The target was a cell wall hydrolase/autolysin from Clostridium.

Target sequence: MVRLCFDYGHGGEDSGACYKMRKESNDVLNLGRSIASEVRRHGIIVDETRTSDDTVSLNARSNFENRNTYDYFISFHRNAYEPEKAKGVETYTYLNPREKTKSLAERIQTSLVSLGFVDRGIKEGNFHVLRETKASAILVEIGFLDNTGDNNLFDTKRNQIVKVLAKSILAQVGVDYAESVVQTPLVNGEIFYRVMAGSYKVRENAENQVQKLKAAGFDATITIFNK

Starting binder sequence: MNKELIKELIEELKKKNPDKEKIKEIGKQLIKNGYPSTRIQGLVNYALSPNPDVEKLIKRLEKMIEIGENSKDLEEMKEKFFEYMLEQR

Predicted complex (target, then binder):
């Protein structure tokens, strides 16, 4: 049975890279959990090193992975350098990776580039989460958090990113991607009531509102709406 | 020399009750002096969180001094520090 381990970088008190109000830890948590959901919909077991905005050390991530036998370990990150100075996606393997590890890295890198990210290539890195895990491990830097173009791709193509990454992961383990049937209009539906706390053209203003809501004790998130 | 600002930040972080406004001001000065603003802001935000890992912060700041001393200019320091931060994954 195929079993995967997903790792979402940083979390809790460690936001990771931070640009204006945007935090790496939130970006990768929200995206990665959506990818995990799509992969699970195909009968694949996905364990996650965190599922909320929690502080998780590097040792805790590798120890979590070491408790089970996984076919792959995938760590999700976003890059940062200086505002607007760098862009693109890159995927890391550990040193001297096995062919199956390189194959997954190639699928994921190619998929993200096909959505418009600049191709920064596949690289080897002596990173804790790649070195100290037992599975075939990769780490994906999904664009630069301090680049407007990369953030636009990350936000406006979110559903496409989730689909192509889930499809790539499934293909690596020999499973065909099945389209979701949720595309039809609401039928026999349950009514959901959403309370919106604002609608903003500038993301920073939405992030400010989320922080106000969280400080007041509410759970809050941003949903992208394209007219 | 920016290493004196970084040393001042390290000494503040070692205190039982670090002065949060002083930490913010040192961060602003480092950014003004050309240090990478995305990384400095992230570091300052973490330092101001309720329970930061002070030893981890100090290690990063000491590495920044080392990299600065072994770099020919600010651009080389920025590139080396970017690589160092990637290695912390």
């Amino acid at each position: 049975m195929v079993r995967l381990c997903f790792d979402y970088g940083h979390g809790g008190e460690d936001s990771g890279a931070c640009y204006k109000m945007r935090k790496e830890s939130n970006d990768v948590l929200n995206l990665g959990r959506s990818i995990a959901s799509e992969v699970r919909r195909h009968g694949i077991i996905v364990d996650e090193t965190r599922t909320s905005d929690d502080t998780v050390s590097l040792n805790a991530r590798s120890n979590f992975e070491n408790r089970n036998t996984y076919d792959y370990f995938i760590s999700f990150h976003r890059n940062a350098y200086e505002p607007e100075k760098a862009k693109g996606v890159e995927t890391y393997t550990y040193l001297n990776p096995r062919e199956k590890t390189k194959s997954l890295a190639e699928r994921i890198q190619t998929s993200l580039v096909s959505l418009g990210f600049v191709d920064r290539g596949i690289k080897e890195g002596n990173f804790h989460v790649l070195r100290e895990t037992k599975a075939s491990a990769i780490l994906v830097e999904i664009g630069f958090l301090d680049n407007t173009g990369d953030n636009n791709l990350f936000d406006t193509k979110r559903n496409q990113i989730v689909k192509v990454l889930a499809k790539s992961i499934l293909a690596q383990v020999g499973v065909d991607y099945a389209e979701s049937v949720v595309q039809t209009p609401l039928v026999n539906g349950e009514i959901f009531y959403r309370v919106m706390a604002g609608s903003y053209k500038v993301r920073e203003n939405a992030e400010n509102q989320v922080q106000k809501l969280k400080a007041a004790g509410f759970d809050a998130t941003i949903t992208i709406f394209n007219k | 020399m920016n290493k004196e600002l970084i040393k001042e930040l390290i000494e503040e972080l070692k205190k039982k009750n670090p002065d949060k406004e002083k930490i913010k001001e040192i961060g602003k000065q480092l950014i003004k002096n050309g240090y990478p603003s995305t990384r400095i802001q992230g570091l300052v935000n973490y330092a101001l969180s309720p329970n930061p890992d002070v030893e981890k912060l100090i290690k990063r700041l000491e590495k920044m001094i080392e990299i600065g001393e072994n770099s020919k200019d600010l651009e080389e320091m920025k590139e080396k520090f970017f690589e160092y931060m990637l290695e912390q994954r």

All structures and binding outcomes described here were computational predictions, and none was measured in an assay.

## Variant 1

Taken on its own, p.Gly42Ser appeared to favor predicted binding. Gly42, in helix 3 of the binder, had only grazed the target loop residues Gly16 and Cys18, whereas serine formed a hydrogen bond to the backbone of Cys18. A small hydroxyl side chain probably suited this close approach because it supplied a polar partner with little added bulk. This variant became the running best.

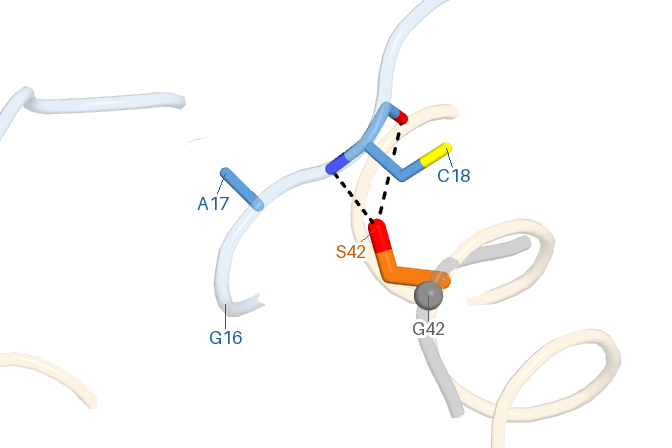
The p.Gly42Ser substitution beside target Gly16, Ala17 and Cys18, with the old side chain in gray, the new one in orange and target residues in blue. Here and below, any dashes link polar atoms that lie close in one sampled model; a bond that most other predictions lack is treated as absent in the text.

## Variant 2

For the p.Lys14Glu/p.Arg89Lys variant, modelled binding to the target probably deteriorated. Position 14, in binder helix 1, made no persistent target contact with either side chain. Arg89, the binder's C-terminal residue, had formed salt bridges with target Glu24 and Glu141, hydrogen-bonded to His10, His77 and the backbones of Arg78 and His128, and rested against Phe127 and Leu139. Lysine kept much of this network but lost the links to His10, Glu24 and Arg78. These losses offered a plausible explanation, although the substitutions were not separated here. Neither was kept.

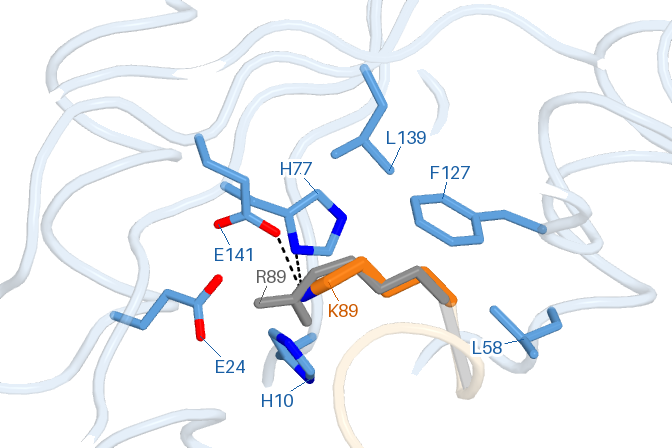
The p.Arg89Lys substitution among target His10, Glu24, His77, Phe127, Leu139 and Glu141.

## Variant 3

The complex formed by the target and the binder bearing p.Leu48Lys/p.Phe82Tyr was predicted to be tighter than with the running best. Neither leucine nor lysine at position 48, in binder helix 3, engaged the target consistently. Phe82, in helix 5, had lain against target Asn79, Ala80, Tyr81 and Phe144. Tyrosine preserved this packing and added hydrogen bonds to Asn79 and Glu90, suggesting that the site suited an aromatic ring with a polar tip. Neither substitution was tested alone, so the gain could not be assigned to one. Both joined Ser42 in the running best.

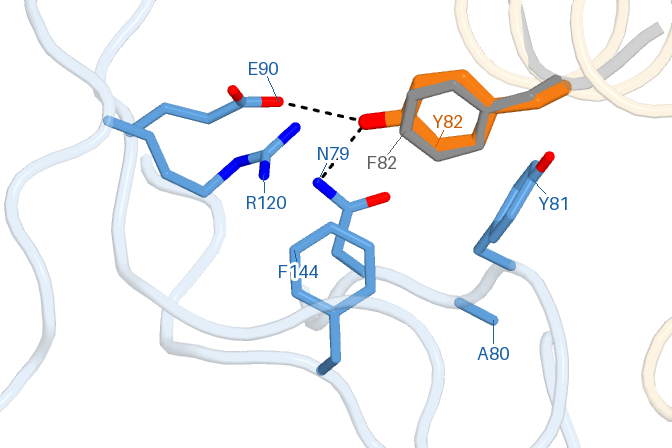
The p.Phe82Tyr substitution with target Asn79, Ala80, Tyr81, Glu90 and Phe144.

## Variant 4

Taken together, p.Arg39Pro/p.Arg89Lys appeared to disfavor predicted binding strongly. Arg39, in binder helix 3, had only brushed target Ala17 and Ala80 in the running best, while proline sat against Tyr81. Lys89 retained the salt bridge to target Glu141 but lost the one to Glu24, along with the hydrogen bonds to histidines. Binder Lys78 also lost its packing against target Tyr81 and Glu82. Either substitution could have contributed, and both were discarded.

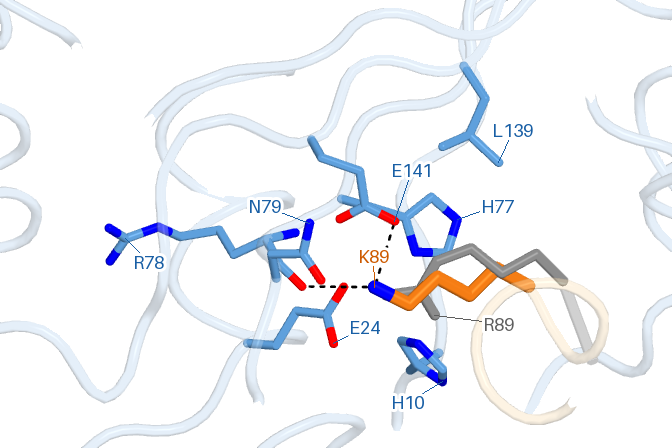
The p.Arg89Lys substitution with target His10, Glu24, His77, Arg78 and Glu141.

## Variant 5

For the p.Ser49Glu/p.Tyr82Leu variant, computed binding probably deteriorated sharply. Ser49, in the binder loop after helix 3, had hydrogen-bonded to target Glu13. Glutamate, which would be expected to repel that residue, made only a glancing contact with target Lys23. Leu82, lacking both ring and hydroxyl, lost the hydrogen bonds to target Asn79 and Glu90 and kept only the packing against Tyr81. With two sites disrupted at once, their shares in the decline were unclear. The running best was unchanged.

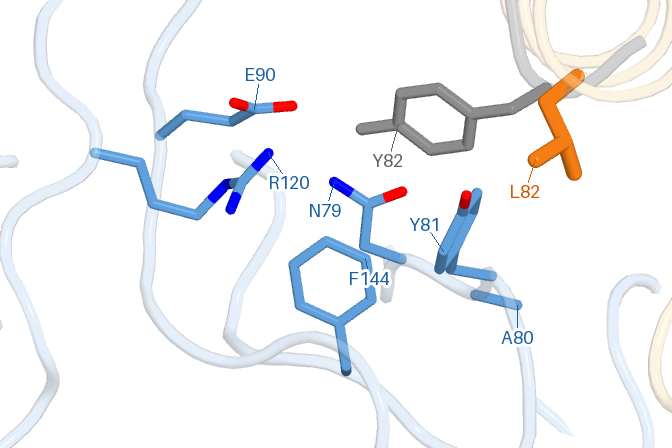
The p.Tyr82Leu substitution with target Asn79, Ala80, Tyr81, Glu90 and Phe144.

## Variant 6

The modelled complex with the binder bearing p.Arg89Lys was likely much looser than with the running best. Lysine still reached target His77 and Glu141, but not His10, Glu24 or the Arg78 backbone. Elsewhere, binder Ser42 switched from the backbone of target Cys18 to that of Gly16, and binder Ser49 lost its bond to target Glu13. This isolated substitution suggested that positive charge was insufficient: arginine's broad guanidinium group can bridge more partners than lysine's amine. Arg89 was retained.

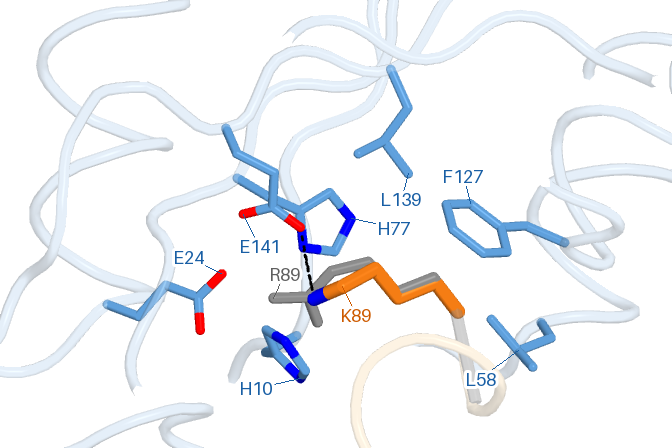
The p.Arg89Lys substitution with target His10, Glu24, His77, Phe127, Leu139 and Glu141.

## Variant 7

On its own, p.Ser49Lys appeared to weaken predicted binding substantially. Lysine lay against target Glu13 without replacing the serine's hydrogen bond, and it brought a positive charge close to target Lys23. Long side chains of either charge had now accompanied large declines at this position, possibly because a short, neutral hydroxyl fitted better near oppositely charged target residues. Ser49 was kept.

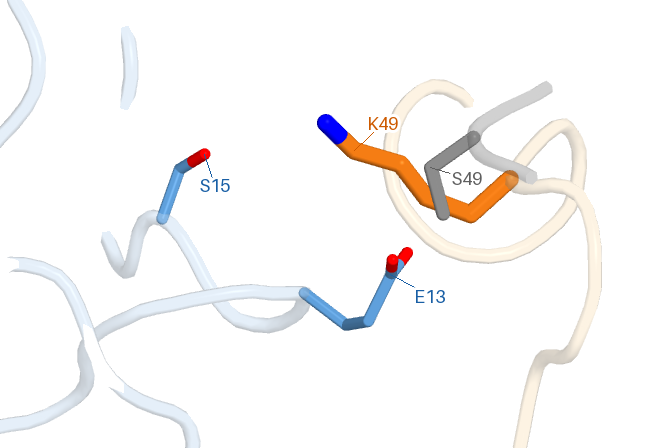
The p.Ser49Lys substitution near target Glu13 and Ser15.

## Variant 8

For the p.Arg39Pro variant, modelled binding probably deteriorated markedly. Proline traded arginine's marginal contacts for packing against target Tyr81, which binder Pro36 and Thr38 also engaged. However, binder Lys78 lost its packing against target Tyr81 and Glu82, and binder Ser37 lost its backbone hydrogen bond to Glu82. Proline's constrained backbone may have altered how the start of helix 3 met this target loop, at a cost the new contacts did not offset. The variant was dropped.

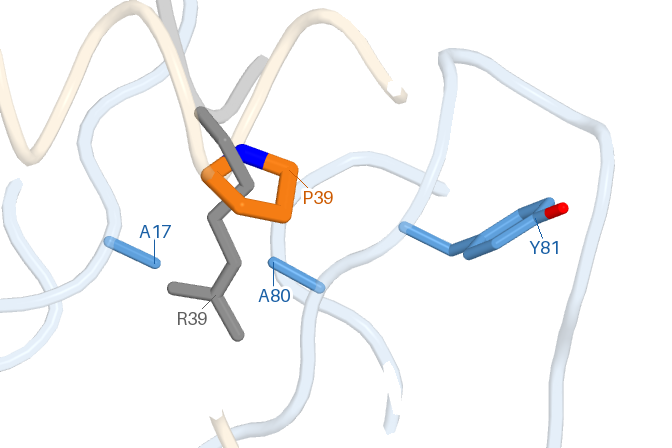
The p.Arg39Pro substitution near target Ala17, Ala80 and Tyr81.

## Variant 9

With p.Glu83Ile in the binder, the predicted complex was likely looser than with the running best. Neither side chain at this helix 5 position made a lasting target contact, but the hydrogen bonds from binder Ser37 to target Glu82 and from binder Ser49 to target Glu13 disappeared. Any effect was presumably indirect, perhaps because a β-branched residue suited the helix less well beside Tyr82. Glu83 was retained.

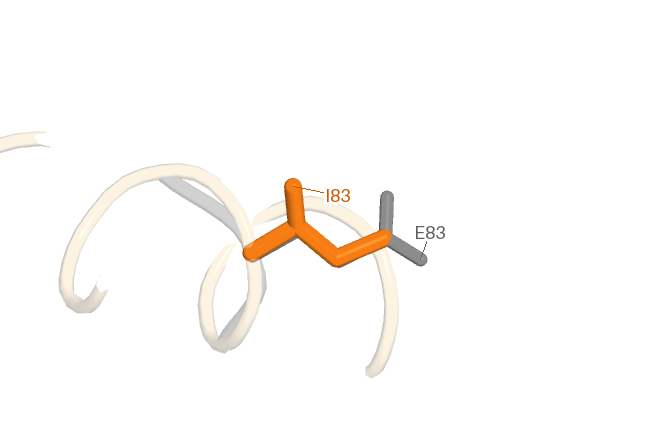
The p.Glu83Ile substitution, with no target residue close enough to be drawn.

## Variant 10

Taken alone, p.Gln88Asn appeared to disfavor computed binding strongly. Both amides, at the end of binder helix 5, only skimmed target Leu58, so local contacts did not explain the decline. Farther away, binder Pro36 and Thr38 gained contacts with target Tyr81, while binder Ser37 and Lys78 lost contacts with target Glu82, and binder Tyr82 moved off target Ala80. The substitution was not adopted.

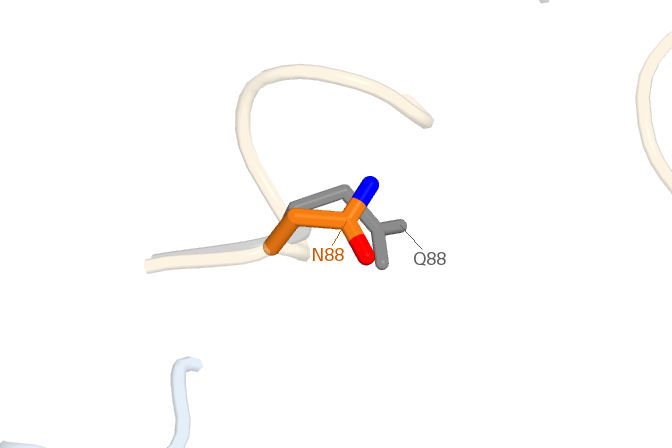
The p.Gln88Asn substitution, with no target residue near enough to be shown.

## Variant 11

For the p.Val44Ile variant, predicted binding probably weakened. Position 44, in binder helix 3, had no sustained target contact before or after the addition of a methylene group. The only contact change was a new hydrogen bond between binder Tyr82 and target Arg120, which did not account for the result. The running best kept Val44.

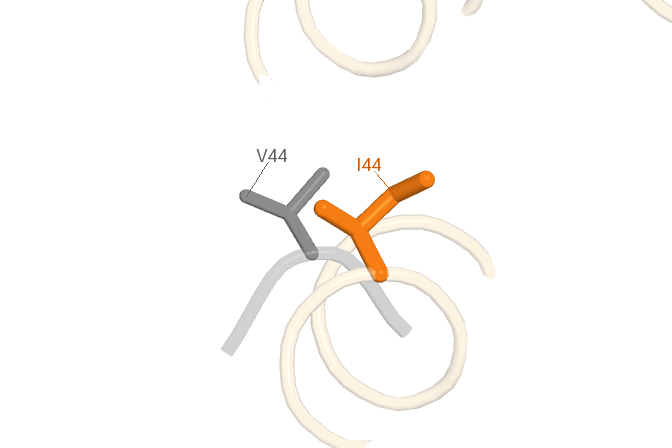
The p.Val44Ile substitution, with no target residue within drawing range.

## Variant 12

The complex with the binder bearing p.Met85Tyr/p.Arg89Lys was computed to be far looser than with the running best. Neither methionine nor tyrosine at position 85, in binder helix 5, contacted the target reliably. Lys89 this time formed salt bridges with both target Glu24 and Glu141, yet still lacked the hydrogen bonds to His10 and the Arg78 backbone. This again suggested that charge pairing alone could not replace arginine, although the contribution of Tyr85 was unresolved. Neither substitution was carried forward.

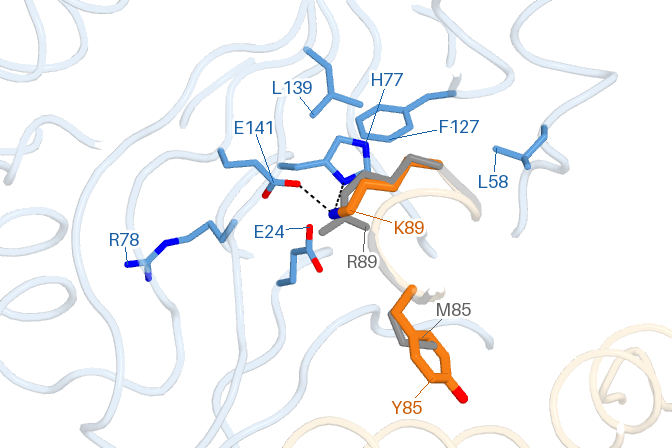
The p.Arg89Lys and p.Met85Tyr substitutions with target Glu24, His77, Arg78, Phe127, Leu139 and Glu141.

## Variant 13

By itself, p.Gln88Lys appeared to reduce modelled binding considerably. Like glutamine, lysine made only slight contact with target Leu58. Elsewhere, binder Ser37, Tyr46 and Ser49 lost contacts with target Glu82, Asp14 and Glu13, respectively. Because both a shorter amide and a longer cation fared poorly here, glutamine may have helped position the adjacent Arg89, though the contacts did not establish this. Gln88 remained in place.

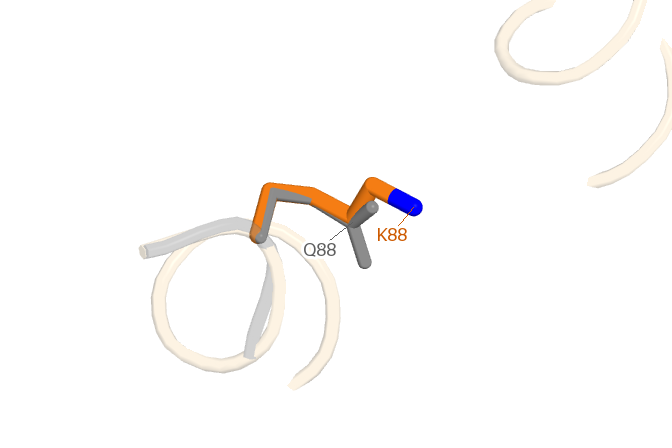
The p.Gln88Lys substitution, with no target residue close enough to appear.

## Variant 14

For the p.Asn45Gly/p.Arg89Gln variant, computed binding probably deteriorated. Glycine removed the faint contact between Asn45, in binder helix 3, and target Cys18. Gln89 hydrogen-bonded to target His77, Glu141 and the His128 backbone, but the neutral amide could form no salt bridges and lost contact with His10, Glu24, Arg78 and Phe127. The decline was smaller than with p.Arg89Lys alone, although the accompanying glycine prevented a direct comparison. Both substitutions were set aside.

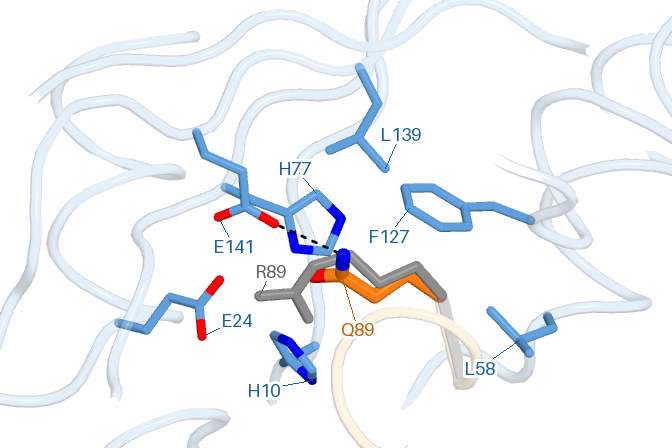
The p.Arg89Gln substitution with target His10, Glu24, His77, Phe127, Leu139 and Glu141.

## Variant 15

The predicted complex with the binder bearing p.Glu25Lys/p.Arg39Pro was likely much looser than with the running best. Position 25, in binder helix 2, stayed clear of the target with either charge, and Pro39 only grazed target Tyr81. As in the other Pro39 variants, binder Lys78 lost its packing against target Tyr81 and Glu82. Binder Tyr82 also lost its hydrogen bond to target Asn79 while gaining one to the Tyr81 backbone. Proline had produced a large decline alone and was the likelier cause. Neither substitution was kept.

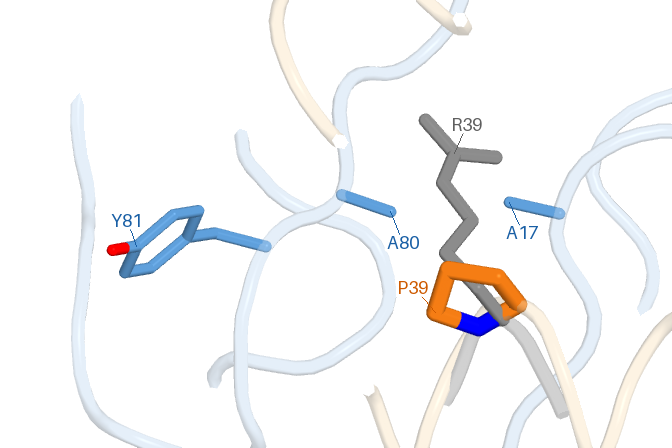
The p.Arg39Pro substitution beside target Ala17, Ala80 and Tyr81.

## Final design and target preferences

The best design overall was variant 3, carrying p.Gly42Ser/p.Leu48Lys/p.Phe82Tyr. It was predicted to bind far better than the starting design, and its interface was modelled with confidence.

Final binder sequence: MNKELIKELIEELKKKNPDKEKIKEIGKQLIKNGYPSTRIQSLVNYAKSPNPDVEKLIKRLEKMIEIGENSKDLEEMKEKFYEYMLEQR

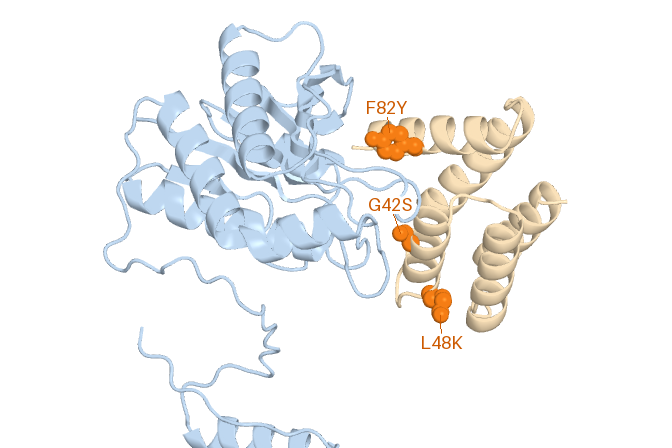
The final complex, with the target in pale blue, the binder in pale orange and the side chains that differ from the start as orange spheres.

The predictions favored arginine at binder position 89, where it paired with target Glu24 and Glu141 and hydrogen-bonded to His10, His77 and nearby backbone. At position 82, they favored an aromatic ring against target Asn79 to Tyr81 and Phe144, with tyrosine's hydroxyl available to Glu90. Small hydroxyl side chains suited positions 42 and 49, facing the target's Cys18 backbone and Glu13.

Supporting contacts in the final model came from binder Tyr46 against target Glu13 and Asp14, binder Thr38 with target Asp146, and the binder's Ser37 backbone with target Glu82. Binder Lys56 and Lys78 formed salt bridges with target Asp14 and Glu82, respectively. None of these supporting positions was varied.

The predictions disfavored lysine at binder position 89, proline at 39, lysine at 49, asparagine or lysine at 88, and isoleucine at 44 or 83. Glutamine at 89, glutamate at 49 and leucine at 82 also accompanied declines, but were tested only in combination. Overall, the models favored preserving the Arg89 network and adding well-placed hydroxyl groups, while leaving Arg39, Val44, Glu83 and Gln88 unchanged despite their scant direct contact with the target.